# Nanobody replacements against phosphoribosyl-AMP cyclohydrolase

Phosphoribosyl-AMP cyclohydrolase is a bacterial enzyme of histidine biosynthesis. The site considered here spans a lysine-rich helix and its neighboring strands and loops, and the binder was a nanobody (VHH).

Target sequence: MDLIPAIVQDFESKEVLMLAWMNRNSIKLTSKTGKATYWSRSRSEIWVKGATSGHFQEVKEIKFDCDADAVLLLVKQIGVACHTGEMSCFHNLVNLEN

Starting nanobody: QVQLQESGGGLVQAGGSLRLSCVASGRITNSTGMVWFRQAPGKERKFVAAIVDTDTSYAESVKGRFTISRDNAKNTVHLQMNSLKPEDTAVYYCHSMTRRSIEGYWGKGTQVTVSS

Predicted complex (target, then binder):
């Protein structure tokens, strides 16, 4: 299985928290342990979300899209999802002009 | 409540080998994710290796040199470390990922020092 994008959404608020990437091993770790685990493209290694910060993501649901080329994770976010300190990594607005 | 205890660290010359062990007080099953991390002085804790079921994964810096394995009968996970380099000097931590704990469990760590 190649890398597929993972959309990460808060289970309660439905806020989209981040976009990450997963391979076979990260999906296996996630599905068996219930703790969100991704593939870091920059480090070429497994990334256990929260292992450094304590901001783990408890997985409530895992869903593939209809073509199985993307995955949706519904998670209970411990602390904040983004390294910037924001709840969501989608916090930089772009003006809708021109 | 699960407790993890690492052992097998020590001082070794570059090119040498060490075998780390992590013993859990609670049951380890194939669905338990077991992860080794390491932390060098002044640096953040970094991923080294993970095992769940029969699937293993390694940091790029240790691929081909380190091997993670699990003995469920003994509630033990091992990290076989070969061809050690001074850059491998760190405190090595065992971490368990389970559905029963949000943060998982951490061992106290074992020091590995690789002299040149």
């Amino acid at each position: 299985m190649d890398l597929i994008p993972a959309i990460v959404q808060d289970f309660e608020s439905k806020e989209v928290l981040m976009l990450a990437w997963m391979n076979r091993n990260s999906i296996k770790l996630t599905s068996k342990t219930g703790k969100a685990t991704y593939w870091s493209r920059s480090r070429s290694e497994i990334w256990v979300k929260g292992a450094t910060s304590g901001h783990f993501q408890e997985v409530k649901e895992i869903k593939f899209d209809c073509d199985a080329d993307a995955v949706l994770l519904l998670v209970k976010q411990i602390g904040v999802a983004c390294h910037t300190g924001e709840m969501s990594c989608f916090h930089n607005l772009v003006n809708l002009e021109n | 409540q699960v407790q993890l205890q690492e052992s097998g660290g020590g001082l070794v010359q570059a090119g040498g080998s060490l075998r780390l062990s992590c013993v859990a007080s609670g049951r380890i099953t194939n669905s338990t994710g077991m992860v080794w991390f390491r932390q060098a002085p002044g640096k953040e804790r970094k991923f080294v290796a993970a095992i769940v079921d029969t699937d293993t994964s390694y940091a790029e810096s240790v691929k081909g040199r380190f091997t993670i394995s699990r003995d469920n009968a003994k509630n033990t996970v091992h990290l076989q470390m070969n061809s050690l380099k001074p850059e491998d000097t760190a405190v090595y931590y065992c971490h368990s990922m389970t559905r029963r704990s949000i943060e998982g469990y951490w061992g106290k760590g074992t020091q590995v020092t690789v002299s040149s």

All structures and binding outcomes here came from computation, not experiment. Each mutant was made from, and compared with, the best design up to that point, called the template. Numbering is sequential along each chain rather than following an antibody scheme, and replacements always refer to the nanobody.

## V52Q + M97L

After V52Q + M97L, the interface with the target was plausibly less stable. In CDR2, V52 had rested against target K28, L29 and K32, while M97 in CDR3 lay against target T33, K35 and V48. The mutant could not be placed confidently, and either the added polarity or the branched leucine could have been responsible.

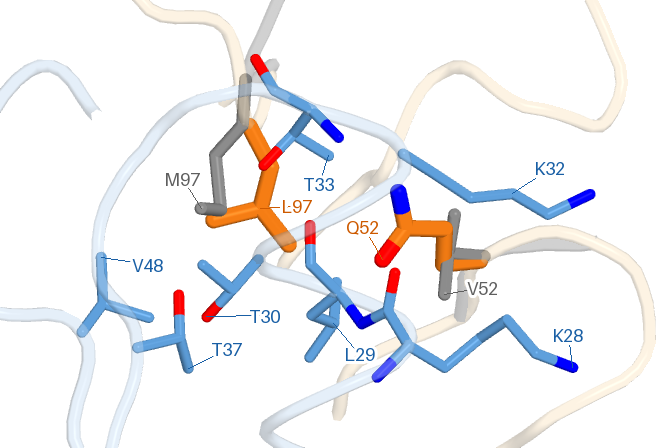
V52Q + M97L overlaid on the template's pose near target K28, L29, K32, T33 and V48, with old side chains gray, new ones orange and target residues blue. These views use one predicted model apiece and draw its polar contacts as dashes; only those that persist from model to model count as bonds in the text.

## A50G + T56I

When A50G + T56I was modeled, the complex was destabilized, with no reliable pose. In CDR2, A50 had grazed target L29, and T56 had hydrogen-bonded to target N25 through backbone. Glycine removed a methyl group and isoleucine a hydroxyl, but their effects could not be separated.

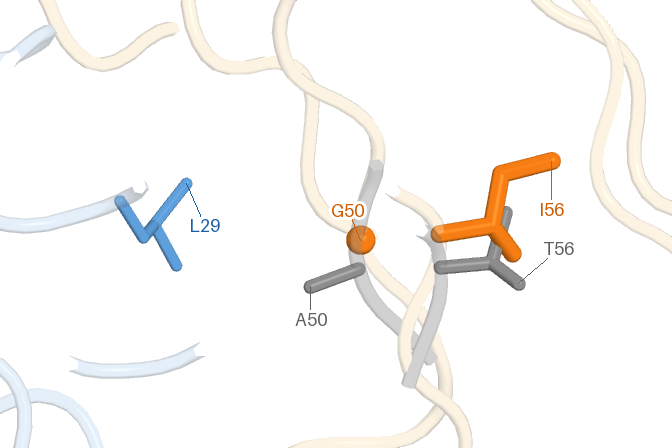
A50G + T56I with target L29.

## S31D + I102P

The S31D + I102P variant was predicted to bind more strongly, and it became the template. In CDR1, simple packing on target K32 became a salt bridge, a natural pairing for aspartate. In CDR3, P102 gave up isoleucine's contact with target I78 and only brushed target K35, F56 and E58. Nanobody D55 also gained a salt bridge to target R24, while D53 lost its own to target K32. The credit belonged to the pair.

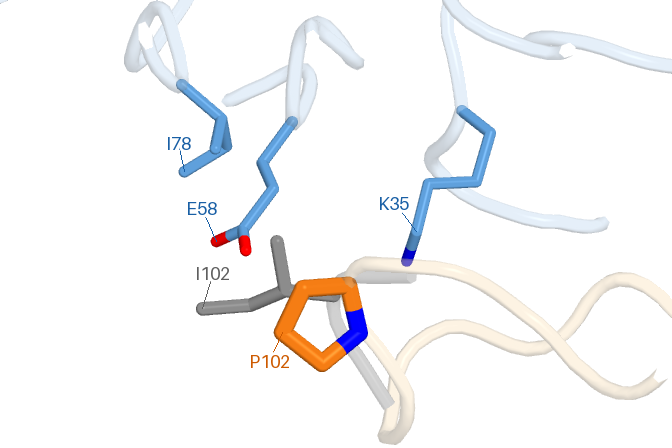
I102P with target K35, E58 and I78.

## D31S + S57T

Following D31S + S57T, the interface was plausibly as stable as before, so the template stayed. Serine at position 31 made no lasting contact, but nanobody D53 regained its bridge to target K32, perhaps compensating. In CDR2, T57 kept serine's contact with target N25 but lost target I46, and other contacts shifted nearby.

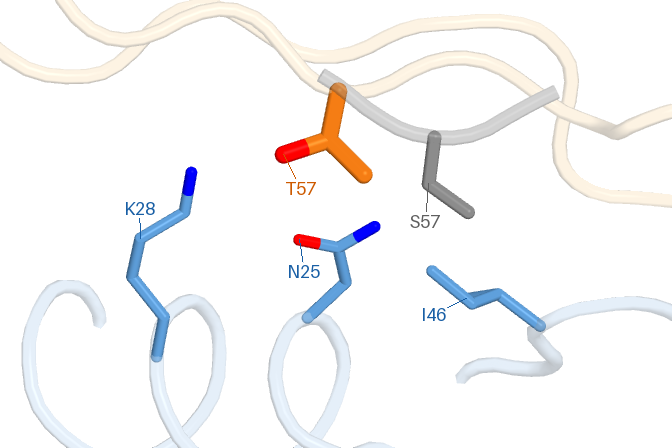
S57T with target N25, K28 and I46.

## A50R + D55V

Modeling A50R + D55V left the complex greatly destabilized and its pose uncertain. D55 in CDR2 had formed salt bridges with target R24 and K28, which valine cannot do. Arginine meanwhile brought bulk and positive charge beside target L29. Either could have clashed with the demands of this basic helix.

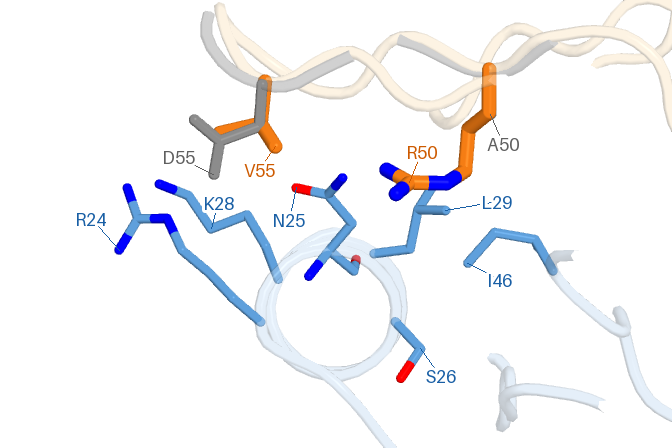
A50R + D55V overlaid on the template's pose near target R24, K28 and L29.

## R99L

The R99L variant was predicted to bind far less strongly, and no dependable pose emerged. R99 in CDR3 had hydrogen-bonded to the backbone of target S31 and paired its own backbone with that of target T33. Leucine, shorter and nonpolar, may have been a poor match for this polar helix end.

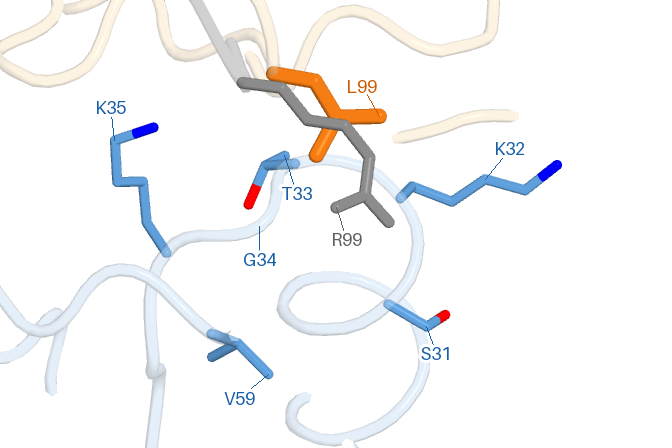
R99L with target S31, K32, T33 and G34.

## D31G + A59F

With D31G + A59F, the interface was plausibly much less stable, and the nanobody's placement was unresolved. Glycine removed the charge that had met target K32, while phenylalanine put a large ring where A59 in CDR2 had skimmed target E45. Since a mutant with serine at position 31 had held its ground, the lost charge alone seemed an unlikely explanation.

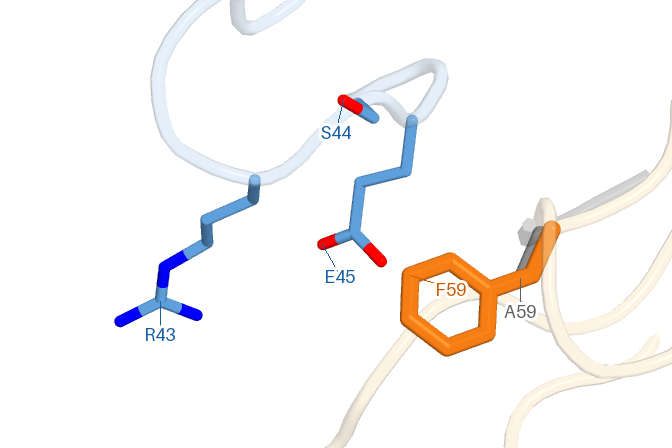
A59F with target R43, S44 and E45.

## G33N

In the G33N model, the complex was strongly destabilized and had no trustworthy pose. G33 in CDR1 had only lightly touched target L29 and T33. There may have been no room for a side chain, or the loop may have needed glycine's backbone freedom.

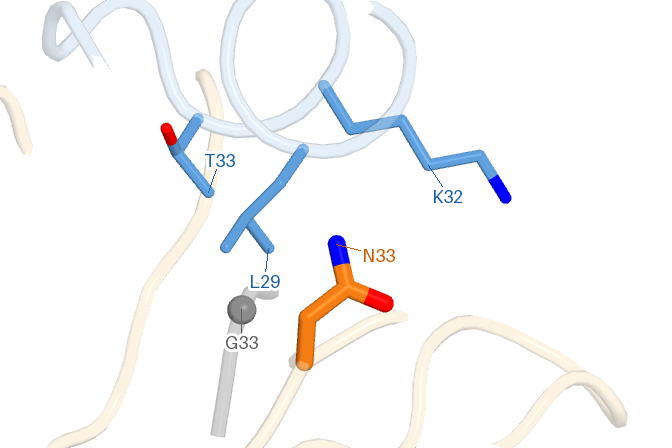
G33N with target L29, K32 and T33.

## R99S

The R99S variant was expected to bind much more weakly, with its orientation left unclear. Serine can donate a hydrogen bond, but it was presumably too short to cover the helix end around target S31 and T33 as arginine had.

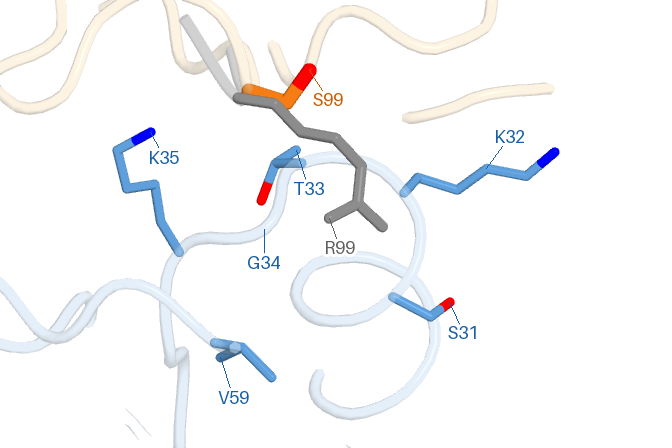
R99S with target S31, T33 and G34.

## R99E

After R99E, the interface was plausibly far less stable, and the model found no convincing pose. Arginine had sat by the backbone of target S31, at the helix's C-terminal end. Exposed carbonyl oxygens there would be expected to disfavor a negative side chain.

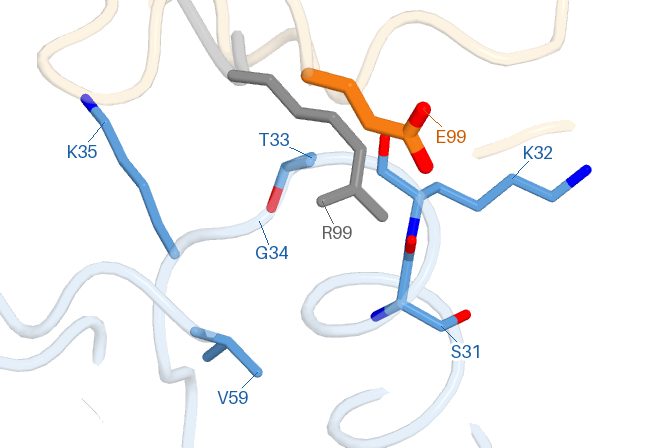
R99E with target S31, K32, T33 and K35.

## E103G

When E103G was modeled, the complex was greatly stabilized, and this became the template. E103 in CDR3 had packed against target F56, whereas glycine only grazed target K35, F56 and E58. Nanobody S57 also lost its contact with target I46. Such sparse contacts did not explain the gain, though removing a negative charge near target E58, or freeing the backbone, may have helped.

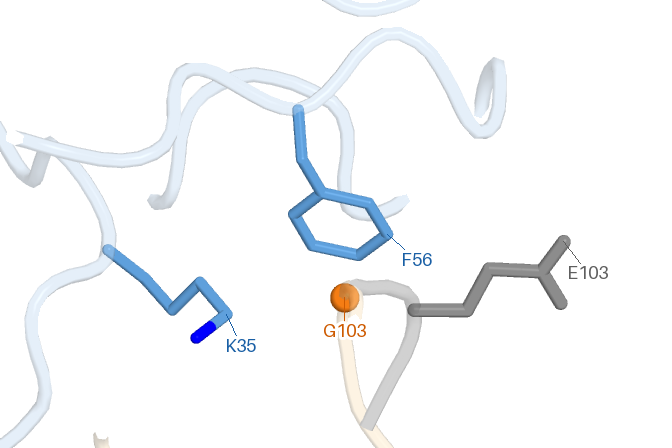
E103G with target K35 and F56.

## S57R

The S57R variant was predicted to bind far less strongly and could not be positioned with confidence. The small serine had sat against target N25. Arginine may have been too large for that spot, and it added positive charge near an already basic helix.

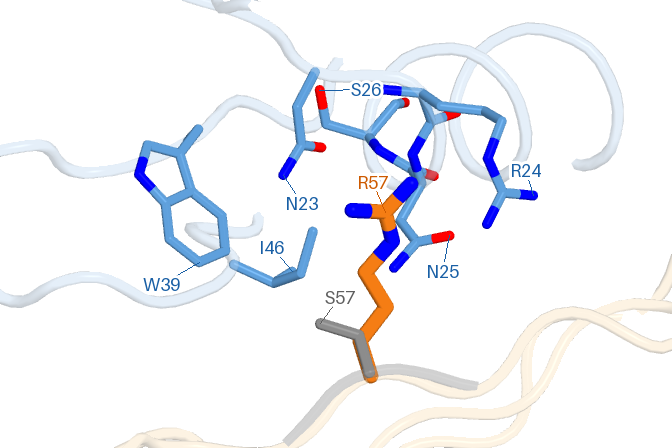
S57R overlaid on the template's pose near target R24, N25, W39 and I46.

## A50V

The interface after A50V was plausibly much less stable, with no settled pose. Alanine had made only faint contact with target L29. That two extra methyl groups cost so much suggested a tight space rather than a pocket waiting to be filled.

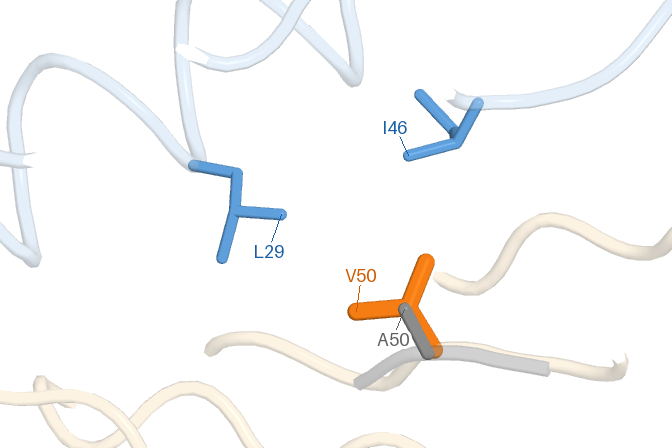
A50V with target L29 and I46.

## G33N + D53W

Once G33N + D53W was modeled, the complex was severely destabilized and its arrangement uncertain. Tryptophan removed the salt bridge between D53 in CDR2 and target K28, while asparagine again replaced the glycine beside target L29 and T33. G33N alone had been very damaging on an earlier template, so little could be concluded about D53W.

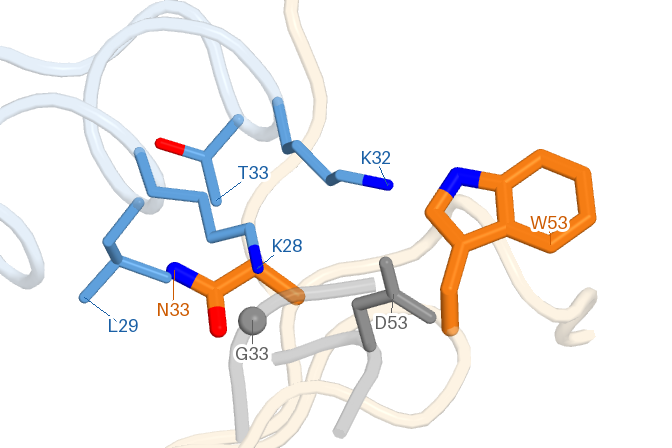
G33N + D53W with target K28, L29, K32 and T33.

## R99L with G103 in place

On this template, the R99L variant was computed to bind much less strongly. This time there was a pose to inspect: leucine kept the backbone pairing with target T33 and packed on target K32 and T33. The hydrogen bond to target S31 disappeared, as did a salt bridge between nanobody E44 and target R43. Which change mattered was unclear, but keeping the backbone pairing was evidently not enough.

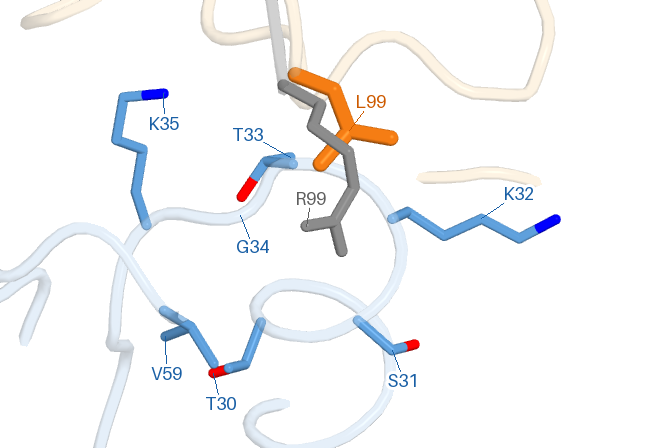
R99L with target S31, K32, T33 and K35.

## H95F

With H95F, the interface was plausibly far more stable, and the mutant became the template. Histidine at the base of CDR3 had scarcely reached target F56. Phenylalanine packed against target V48, A51 and F56, a hydrophobic patch that likely suited a nonpolar ring better.

Hydrogen bonds also appeared from the backbone of nanobody G103 to target E58 and from framework W106 to the backbone of target A51. Framework F37 lost its contact with target V48.

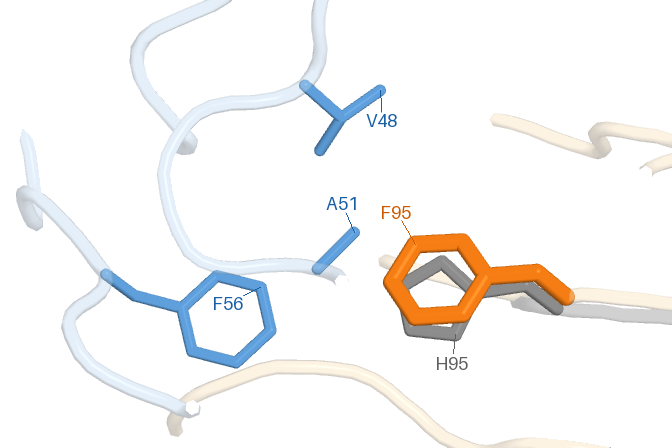
H95F with target V48, A51 and F56.

## G103E

When G103E was modeled, the complex was destabilized. Glutamate recovered its packing on target F56 but lost glycine's backbone hydrogen bond to target E58. The reversal supported the idea that glycine allowed a closer approach without setting two acids near each other.

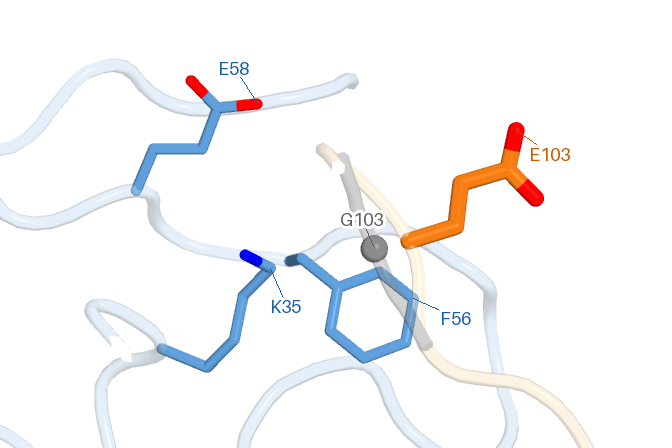
G103E with target K35, F56 and E58.

## A50R + G103R

The A50R + G103R variant was predicted to bind far more weakly, and its pose was unreliable. Arginines replaced both the alanine beside target L29 and the glycine bonded to target E58. Since even valine had been poorly tolerated at position 50, this did not show whether a positive charge could work at 103.

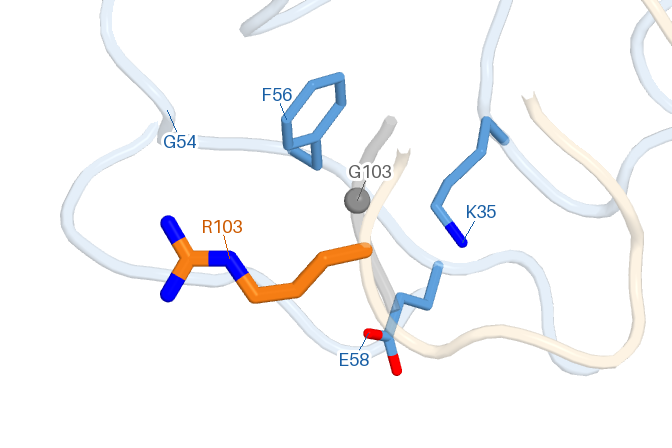
G103R with target K35, F56 and E58.

## R99Y

After R99Y, the interface was plausibly about as stable as before, and the template was retained. Tyrosine kept the backbone pairing with target T33 and packed on target T33 and G34. The hydrogen bond to target S31 was lost, along with nanobody D53's packing on target K32. On this template, then, neither that bond nor the positive charge appeared essential, perhaps because a broad ring could cover the helix end instead.

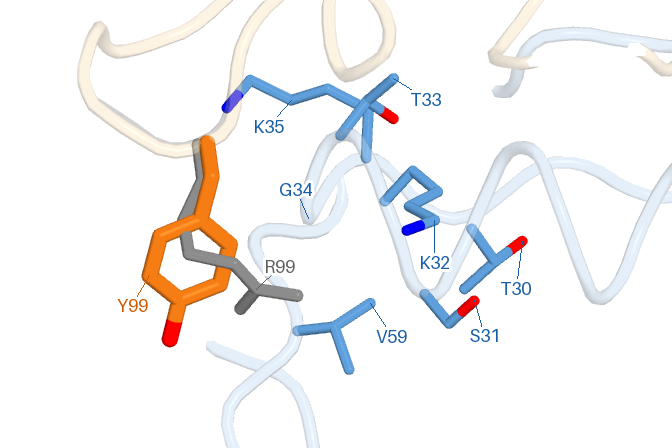
R99Y with target S31, T33 and G34.

## The final design

The best design carried S31D + H95F + I102P + E103G. It had a confidently modeled interface and was predicted to bind far more strongly than the starting nanobody.

Final sequence: QVQLQESGGGLVQAGGSLRLSCVASGRITNDTGMVWFRQAPGKERKFVAAIVDTDTSYAESVKGRFTISRDNAKNTVHLQMNSLKPEDTAVYYCFSMTRRSPGGYWGKGTQVTVSS

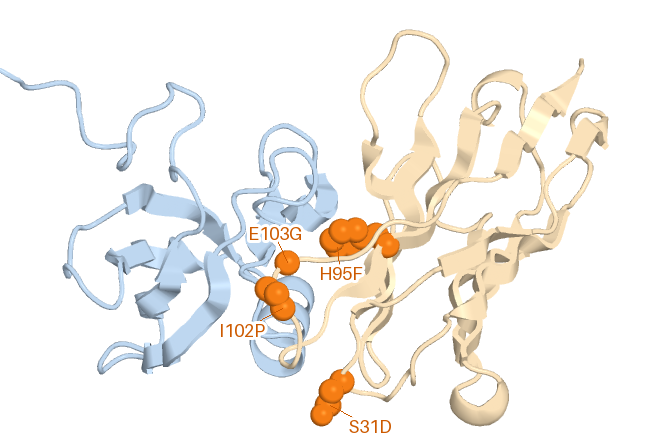
The whole final complex, with the target pale blue, the nanobody pale orange and side chains that differ from the start as orange spheres.

## What this target wants from a binder

The predictions favored a nonpolar aromatic ring at nanobody position 95, against target V48, A51 and F56, with M97 and W106 packing alongside. They preferred glycine to glutamate at 103, where the backbone met target E58. These two positions gave the clearest gains from single replacements.

Along the helix, the best model paired nanobody D31, D53 and D55 with target K28 and K32, while V52 packed on those lysines and target L29. D31 seemed dispensable when D53 took over, and the others were never changed alone. Nanobody F47 covered target E45 and I46, and backbone hydrogen bonds linked T56 to target N25 and both T98 and S101 to target K35.

At position 99, the predictions favored a large side chain with a polar tip: arginine, or tyrosine on the last template, but not leucine, serine or glutamate. They also argued against adding bulk at nanobody G33, A50 and S57, where small residues with modest contacts appeared to let the two surfaces come close.